# Fitting a minibinder to a Chloroflexota thioesterase

Charged side chains, histidines and leucines sit close together on this part of a thioesterase from a Chloroflexota bacterium, where a strand runs beside a helix. That poses a chemical problem: a binder must cover the greasy groups without leaving the polar ones short of partners. All structures and effects described here came from a structural model and remain unverified predictions.

The target sequence: MPDLTDKIQQGLKHEREWTVADCMLYSPGGDPSRATLSSPSMINELETTAMLGLDHLLPNDGFTVGFHVDIKHVAPAPPGARMKTTAELIEVSGTRFRFHVEAHDLDSGKLIGIGTHRRAAIFP

The starting binder, a 91-residue miniprotein: MEEREYKLKIIKQGDRIILRASSLFNGEVYSKSVSKSPDKADEALERFSEVLKRSEEFEEHADELIETMKKALEEFKEKDKEVLTVPVAFR

Structure prediction before any mutation:
């Protein structure tokens, strides 16, 4: 059994900066003037933020897989918006990890998404 | 006992390139990353440099970390890698 739970503790935090790219957009009715960051893409960036903050600490080529998302998309983000996402480890239970996650517009600080995300460690 | 340890990482995943710096200090992990499309890797490096210079956790050695990342990014592109990790320590 790994001893990693003694080395991975609550409070671990990762921040990412990224830009809303064309492949991340949803355009209602196919109208490019209405394009905004899609919920699936925002969720993907939040999961990536949690993964990047944790996976480098796992022994034995371990990695995590996500298995739970409870995330609210509370405001739109336009094409090209500069984004900041954060993931903070708020619970460790065996090989399972719970994160508080947030997405903000980097320039204004506006909250775009918020919630929780859970990941489980896998050892090859 | 003033040694600082960092880890730099470059990841190419799907339609993005990710530049990450992390530091382990007194049992706490501090890390930051910047993502751009792969054809904008130079913009990613520029943004990464700004982030490190403004971050308390990284500013003391930001110039050295940025130079190391620049060299790593050149190797990453030249050898068409998907992942490159560079551990870095300072006295």
């Amino acid at each position: 059994m790994p001893d990693l739970t003694d080395k991975i503790q609550q409070g671990l935090k990762h921040e990412r900066e990224w830009t809303v790219a064309d492949c991340m957009l949803y355009s209602p009715g196919g109208d490019p003037s209405r394009a905004t960051l899609s919920s699936p893409s925002m969720i993907n960036e939040l999961e990536t933020t949690a993964m990047l903050g944790l996976d480098h600490l796992l022994p034995n080529d371990g990695f995590t897989v996500g298995f739970h998302v409870d995330i609210k998309h509370v405001a739109p983000a336009p094409p090209g918006a500069r984004m900041k996402t954060t993931a903070e480890l708020i619970e460790v239970s065996g090989t399972r990890f719970r994160f508080h996650v947030e997405a903000h517009d980097l320039d204004s600080g506006k909250l775009i998404g918020i919630g929780t995300h859970r990941r489980a460690a896998i050892f090859p | 006992m003033e040694e600082r340890e960092y880890k730099l990482k470059i990841i190419k995943q799907g339609d993005r390139i990710i530049l990450r710096a992390s530091s382990l200090f007194n049992g706490e992990v501090y890390s930051k990353s910047v993502s751009k499309s792969p054809d904008k890797a130079d913009e990613a490096l520029e943004r990464f440099s700004e982030v490190l210079k403004r971050s308390e956790e990284f500013e003391e050695h930001a110039d050295e970390l940025i130079e190391t990342m620049k060299k790593a990014l050149e190797e990453f592109k030249e050898k068409d890698k998907e992942v490159l990790t560079v551990p870095v320590a300072f006295r």

Each trial made one or more substitutions in the working design, the best binder up to that point, and was compared with it. At the outset, the model could not place the binder on the target with confidence.

## The binder's third strand and a loop

S31A, in the binder's third strand, was predicted to make it less potent at binding the target. Neither version had a reliable placement, so contacts could not explain the cost of removing the hydroxyl. Serine stayed.

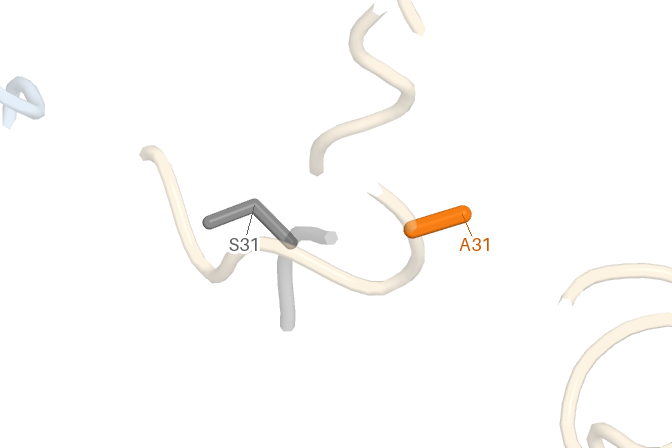
Binder S31A, with the old binder laid onto the new pose, the old side chain gray and the new one orange; target residues, blue in these close-ups, are too distant to appear. Dashes in these pictures mark polar contacts in a single prediction; the discussion ignores those that don't recur across predictions.

As far as predicted binding went, D15E/S35A was detrimental. It lengthened an acidic loop residue and removed a hydroxyl from the third strand. The binder's position remained uncertain, leaving no contacts to interpret, and the pair was dropped.

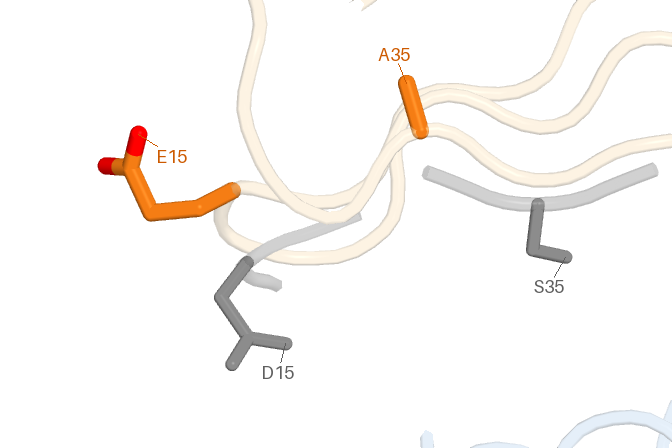
Binder D15E/S35A, with the old binder laid onto the new pose and no target residue close enough to draw.

## The face of the binder's sheet

Next came R20M/L24F, in the second strand: a large predicted improvement on the working design. The binder now had a credible placement, with M20 against target H14, L52 and H56, and F24 against target K7 and L57. Trading a charge for flexible methionine and adding an aromatic ring plausibly suited this leucine-rich patch, although neither change was tested alone. Both were carried forward.

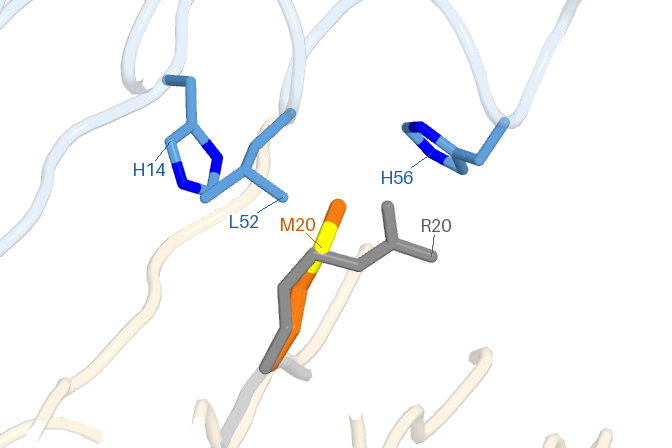
Binder R20M with target H14, L52 and H56.

K9Y, in the first strand, was worth a look because it hardly moved predicted binding. Lysine had only grazed target H56, whereas tyrosine rested against it, and binder V51 gained contact with target E17. The extra contact brought no clear return, and lysine was retained.

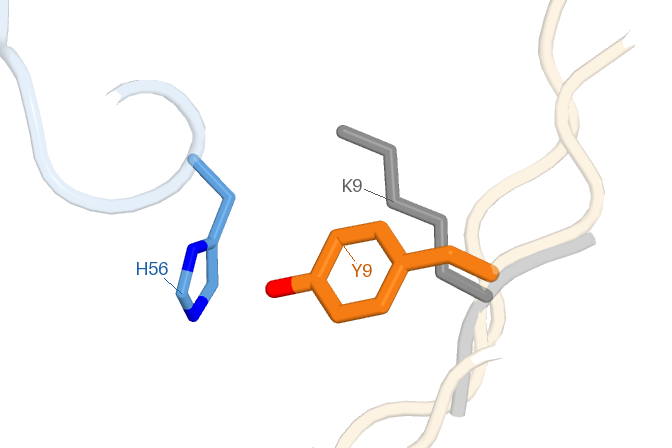
Binder K9Y with target H56.

S22V, in the second strand, made the binder more potent in the model. Serine had scarcely reached target H56, while valine sat snugly against it, probably offering the ring a better nonpolar surface. Binder K36 gained a hydrogen bond to target T19, and binder S31 lost a backbone bond to target K13. V22 joined the working design.

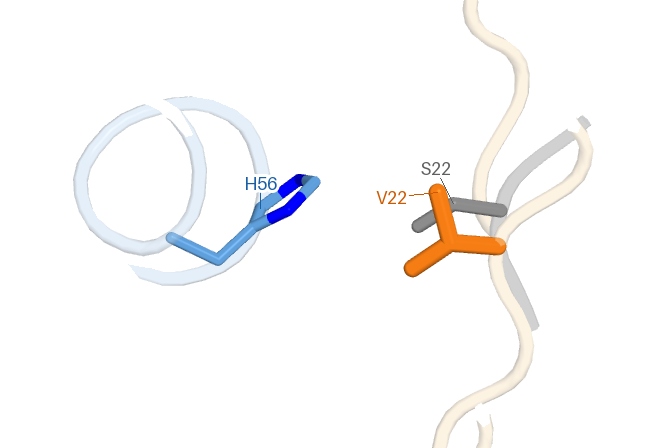
Binder S22V with target H56.

For predicted binding, Q13H in the first strand was beneficial. Both glutamine and histidine only brushed target T48 and M51, so local contacts did not explain the gain. Elsewhere, binder K9 settled against target H56, and binder V29 and Y30 engaged target K13 through a backbone bond and side-chain packing, respectively. Hydrogen bonds from binder R16 and K36 to target T48 and T19 disappeared. H13 was kept.

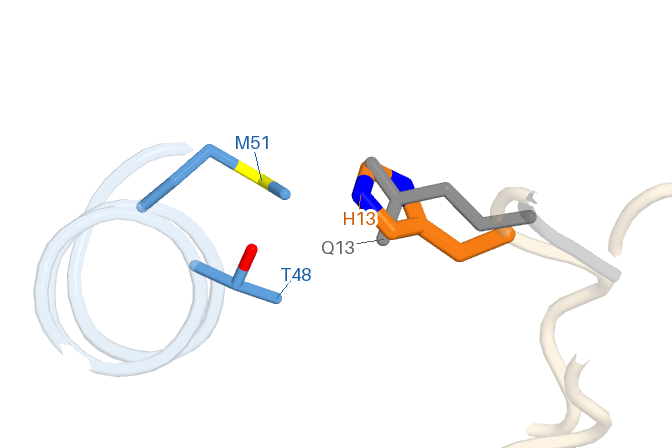
Binder Q13H with target T48 and M51.

## Along the target's strand

K9L/S31A, spanning the first and third strands, was a severe regression in predicted binding. Binder K9 had lain against target H56. Binder S31 had paired its backbone with target K13 and E15, while touching and hydrogen-bonding to target H14. The variant could no longer be placed reliably and was discarded, with the blame unresolved between its substitutions.

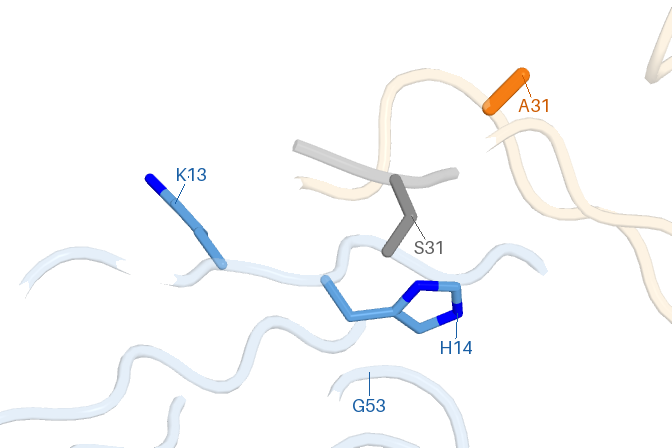
Binder S31A with target K13, H14 and G53, the variant laid onto the earlier design's pose.

R47I, in the binder's first helix, merited attention because it sharply impaired predicted binding. Arginine had formed a salt bridge with target E17, despite lying near the positive target R82. Isoleucine hardly reached E17 and could not complement its charge. Binder R54 picked up a salt bridge to E17, apparently an inadequate replacement, and binder V29 lost its backbone bond to target K13. Arginine stayed.

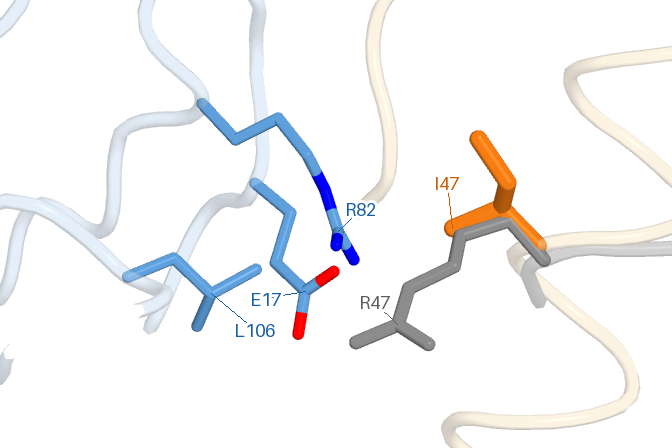
Binder R47I with target E17, R82 and L106.

V34N, in the third strand, was predicted to render the binder far less potent. Valine had only skimmed target E17, too little contact to explain why the variant lost its defined placement. Asparagine favors strands less than valine does, so it may have unsettled the edge that paired with the target. It was rejected.

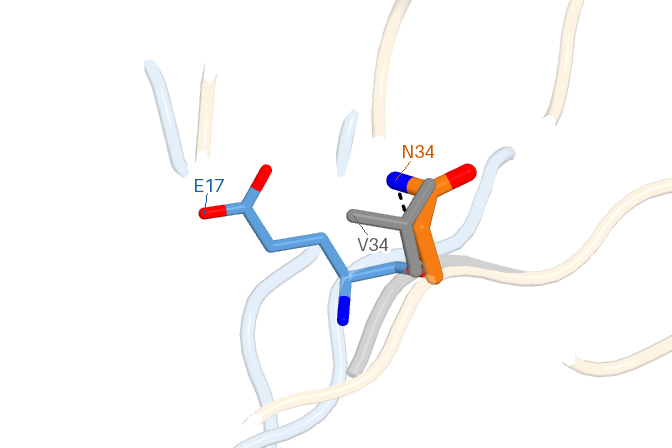
Binder V34N with target E17.

As for modelled binding, the neighboring S33K was highly detrimental. Serine had hydrogen-bonded to target H14 while its backbone paired with target E15 and E17. With lysine, no dependable arrangement emerged. A long, charged side chain probably could not fit where the strands met, and serine remained.

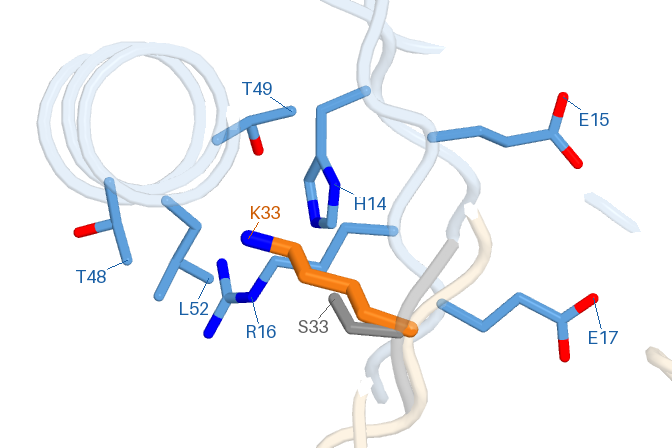
Binder S33K with target H14, E15, R16, E17, T48 and L52, the variant laid onto the earlier design's pose.

## The second strand and its neighbors

Then came E5K/F24W: essentially no change in predicted binding from the working design. Position 5, in the first strand, made no steady target contact with either charge. At 24, tryptophan touched target K7 and L57 more lightly than phenylalanine had, and binder K9, V29 and Y30 also lost contacts. Those losses did not account for the level result. The pair was not adopted.

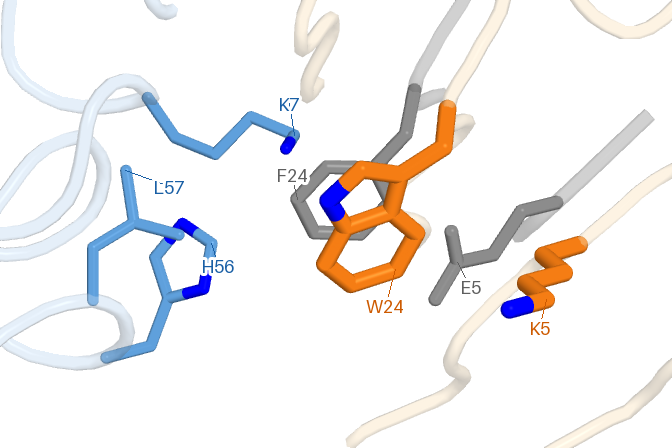
Binder E5K/F24W with target K7, H56 and L57.

M20Q was instructive because it greatly weakened predicted binding. Methionine had nestled among target H14, L52 and H56. Glutamine kept the H14 contact and hydrogen-bonded to the backbone of L52, but gave up the packing against L52 and H56. The new bond seemingly could not repay the loss of nonpolar contact, so methionine stayed.

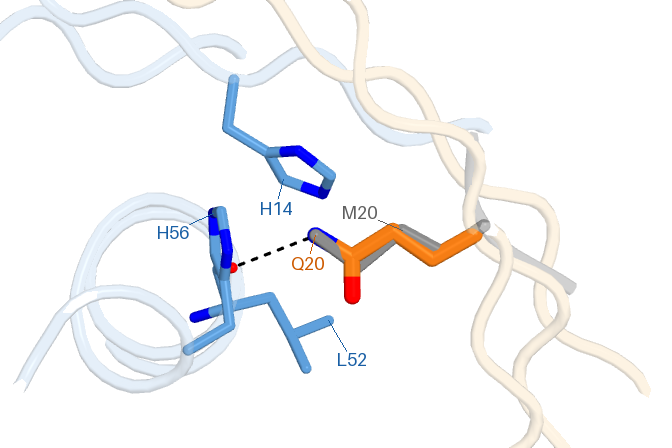
Binder M20Q with target H14, L52 and H56.

R16K/V22E, both in the second strand, left the binder much less potent in the model. Like arginine, binder K16 formed a salt bridge with target E45 and lay near the target's own R16. E22 replaced valine's packing against target H56 with a hydrogen bond, while binder M20 lost its hold on target L52 and H56 and binder K7 lost its bond to H56. A carboxylate may have disrupted this patch, but its effect was not isolated. Both changes were dropped.

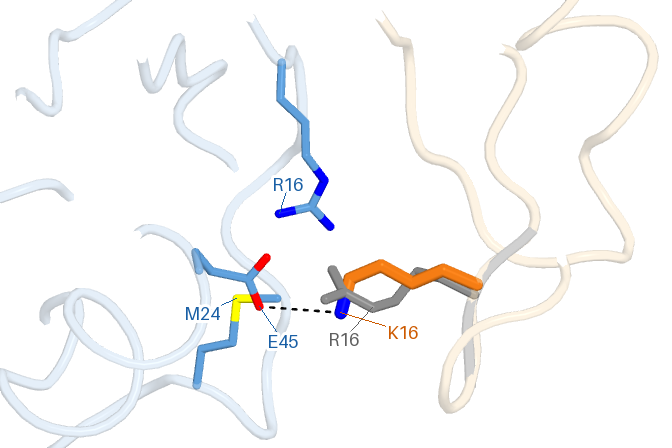
Binder R16K with target R16, M24 and E45.

Where predicted binding was concerned, I18M/Y30E was detrimental. Methionine, in the second strand, preserved isoleucine's contact with target L52. Glutamate, in the third, only grazed target K13, where tyrosine had packed, and formed no salt bridge. Binder V29 lost its backbone bond to K13, and binder K32 its contact with target E15. The strand pairing may have loosened, through either substitution, and neither was kept.

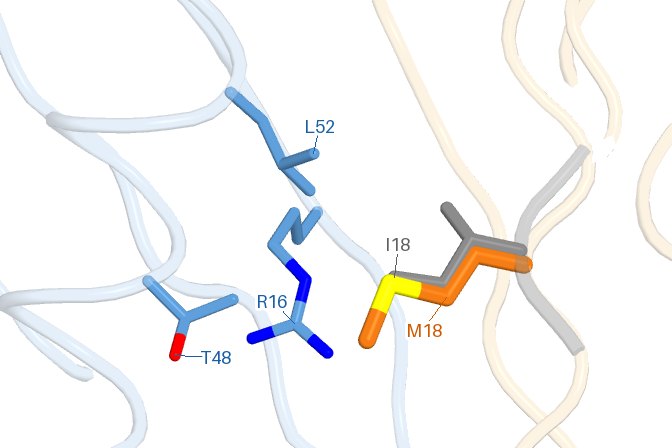
Binder I18M with target R16, T48 and L52.

M20L followed: a regression in predicted binding. Leucine made only glancing contact with target H14 and L52 and none with H56, which binder K9 also released. Taken with the glutamine result, this suggested that the position needed methionine's reach and flexibility as well as its nonpolar character. M20 was retained.

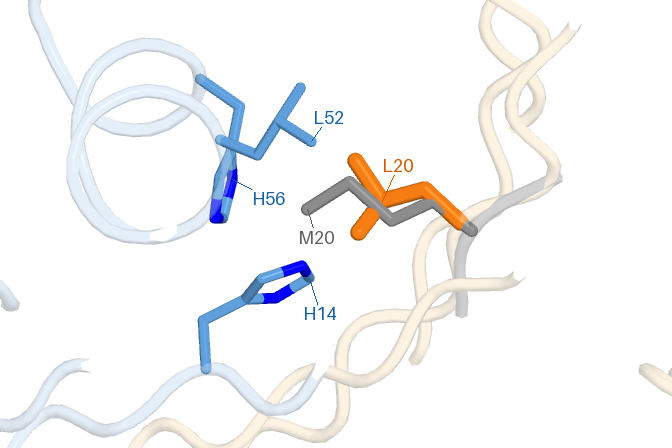
Binder M20L with target H14, L52 and H56.

R16N/F24L deserved a look because it heavily impaired predicted binding. Binder N16 made no steady contact, forfeiting the salt bridge to target E45, while L24 lost target L57 and scarcely met target K7. The binder also adopted a different pose. With both ends of the second strand altered, the cause could not be assigned to one, and the pair was discarded.

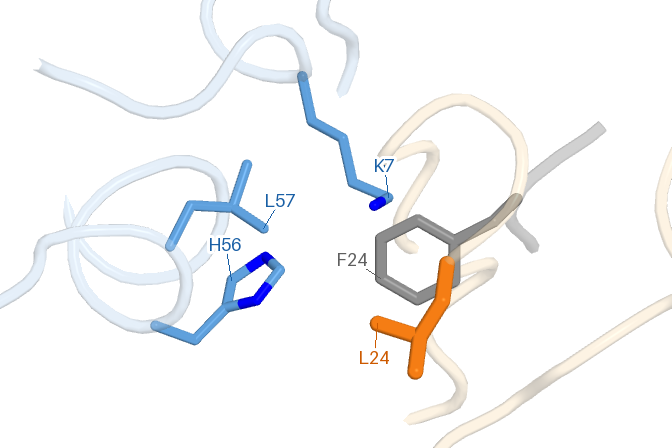
Binder F24L with target K7, H56 and L57.

## The third strand and first helix

V29W/S31E was expected to make the binder far less potent, going by the model. Valine had rested against target K7 and paired its backbone with target K13, while serine had fitted against target H14. The variant had no trustworthy placement. Added bulk at either position could have pushed the strands apart, and both changes were rejected.

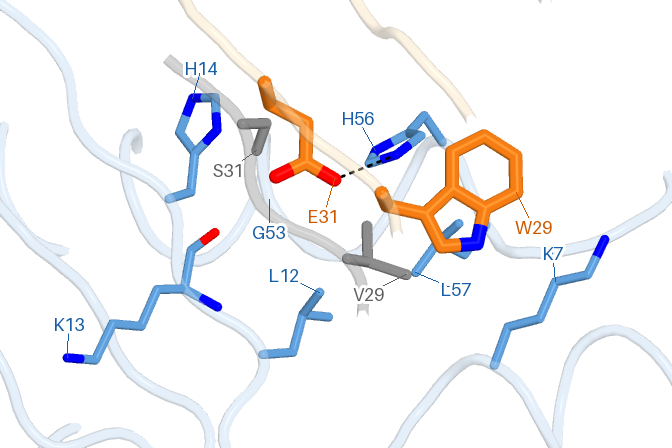
Binder V29W/S31E with target K7, L12, K13, H14, G53, H56 and L57.

For computed binding, S31A alone in the current working design was strongly detrimental. Serine had hydrogen-bonded to target H14 amid the backbone pairing with target K13 and E15; with alanine, the placement became uncertain. Since alanine is smaller, the missing hydroxyl was a likelier cause than crowding. This change alone could have accounted for the K9L/S31A result. Serine stayed.

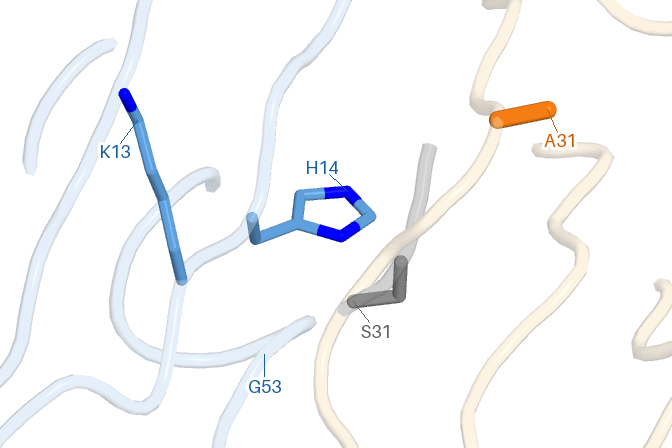
Binder S31A with target K13, H14 and G53, the variant laid onto the earlier design's pose.

Y30I/V51I came next: a predicted improvement on the working design. In the third strand, I30 only brushed target G11 and K13, giving up tyrosine's closer contact with K13. In the helix, I51 pressed against target E17, which valine had hardly reached, and binder H13 settled against target T48. Isoleucine's strand preference at 30 or its extra reach at 51 may have helped. Both were carried forward.

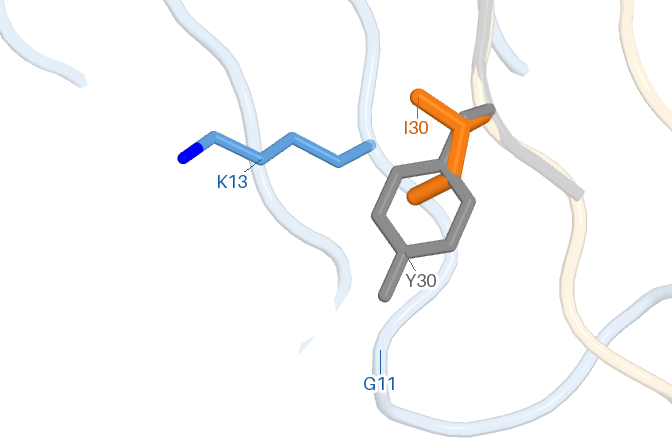
Binder Y30I with target G11 and K13.

## What this target wants

The best design combined Q13H, R20M, S22V, L24F, Y30I and V51I. It had a confidently modelled interface and was predicted to bind far better than the start.

Its sequence: MEEREYKLKIIKHGDRIILMAVSFFNGEVISKSVSKSPDKADEALERFSEILKRSEEFEEHADELIETMKKALEEFKEKDKEVLTVPVAFR

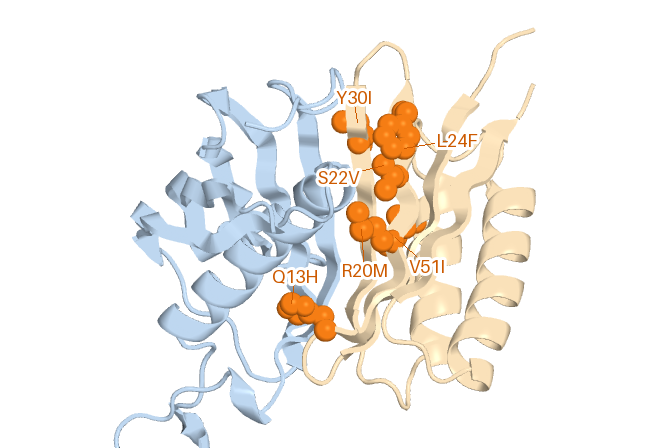
The whole final complex, with the target pale blue, the binder pale orange and side chains that differ from the start as orange spheres.

The predictions favored a binder strand paired edge to edge with the target's, with binder V29, S31, S33 and S35 making backbone bonds to target K13, E15 and E17. Small hydroxyl side chains suited binder positions 31 and 33, beside target H14, and strand-friendly valine suited 34. Alanine at 31, lysine at 33 and asparagine at 34 were each changes to avoid.

Over the target's helix, the model favored nonpolar cover: binder I18 and M20 at target L52, V22 at H56, and F24 at L57 and K7. Position 20 preferred methionine to both branched leucine and polar glutamine. Histidine was favored at binder position 13, near target T48, while larger aromatic side chains at 9 and 24 brought no clear gain in the variants tried.

Around the rim, the predictions favored positive charge facing the target's glutamates. Binder R47 paired with target E17, with binder I51 alongside, and replacing that arginine with isoleucine was costly. Binder R16 paired with target E45, though it was never changed alone. Variants that traded nonpolar packing at 20 or 22 for a new hydrogen bond were predicted to bind much more weakly.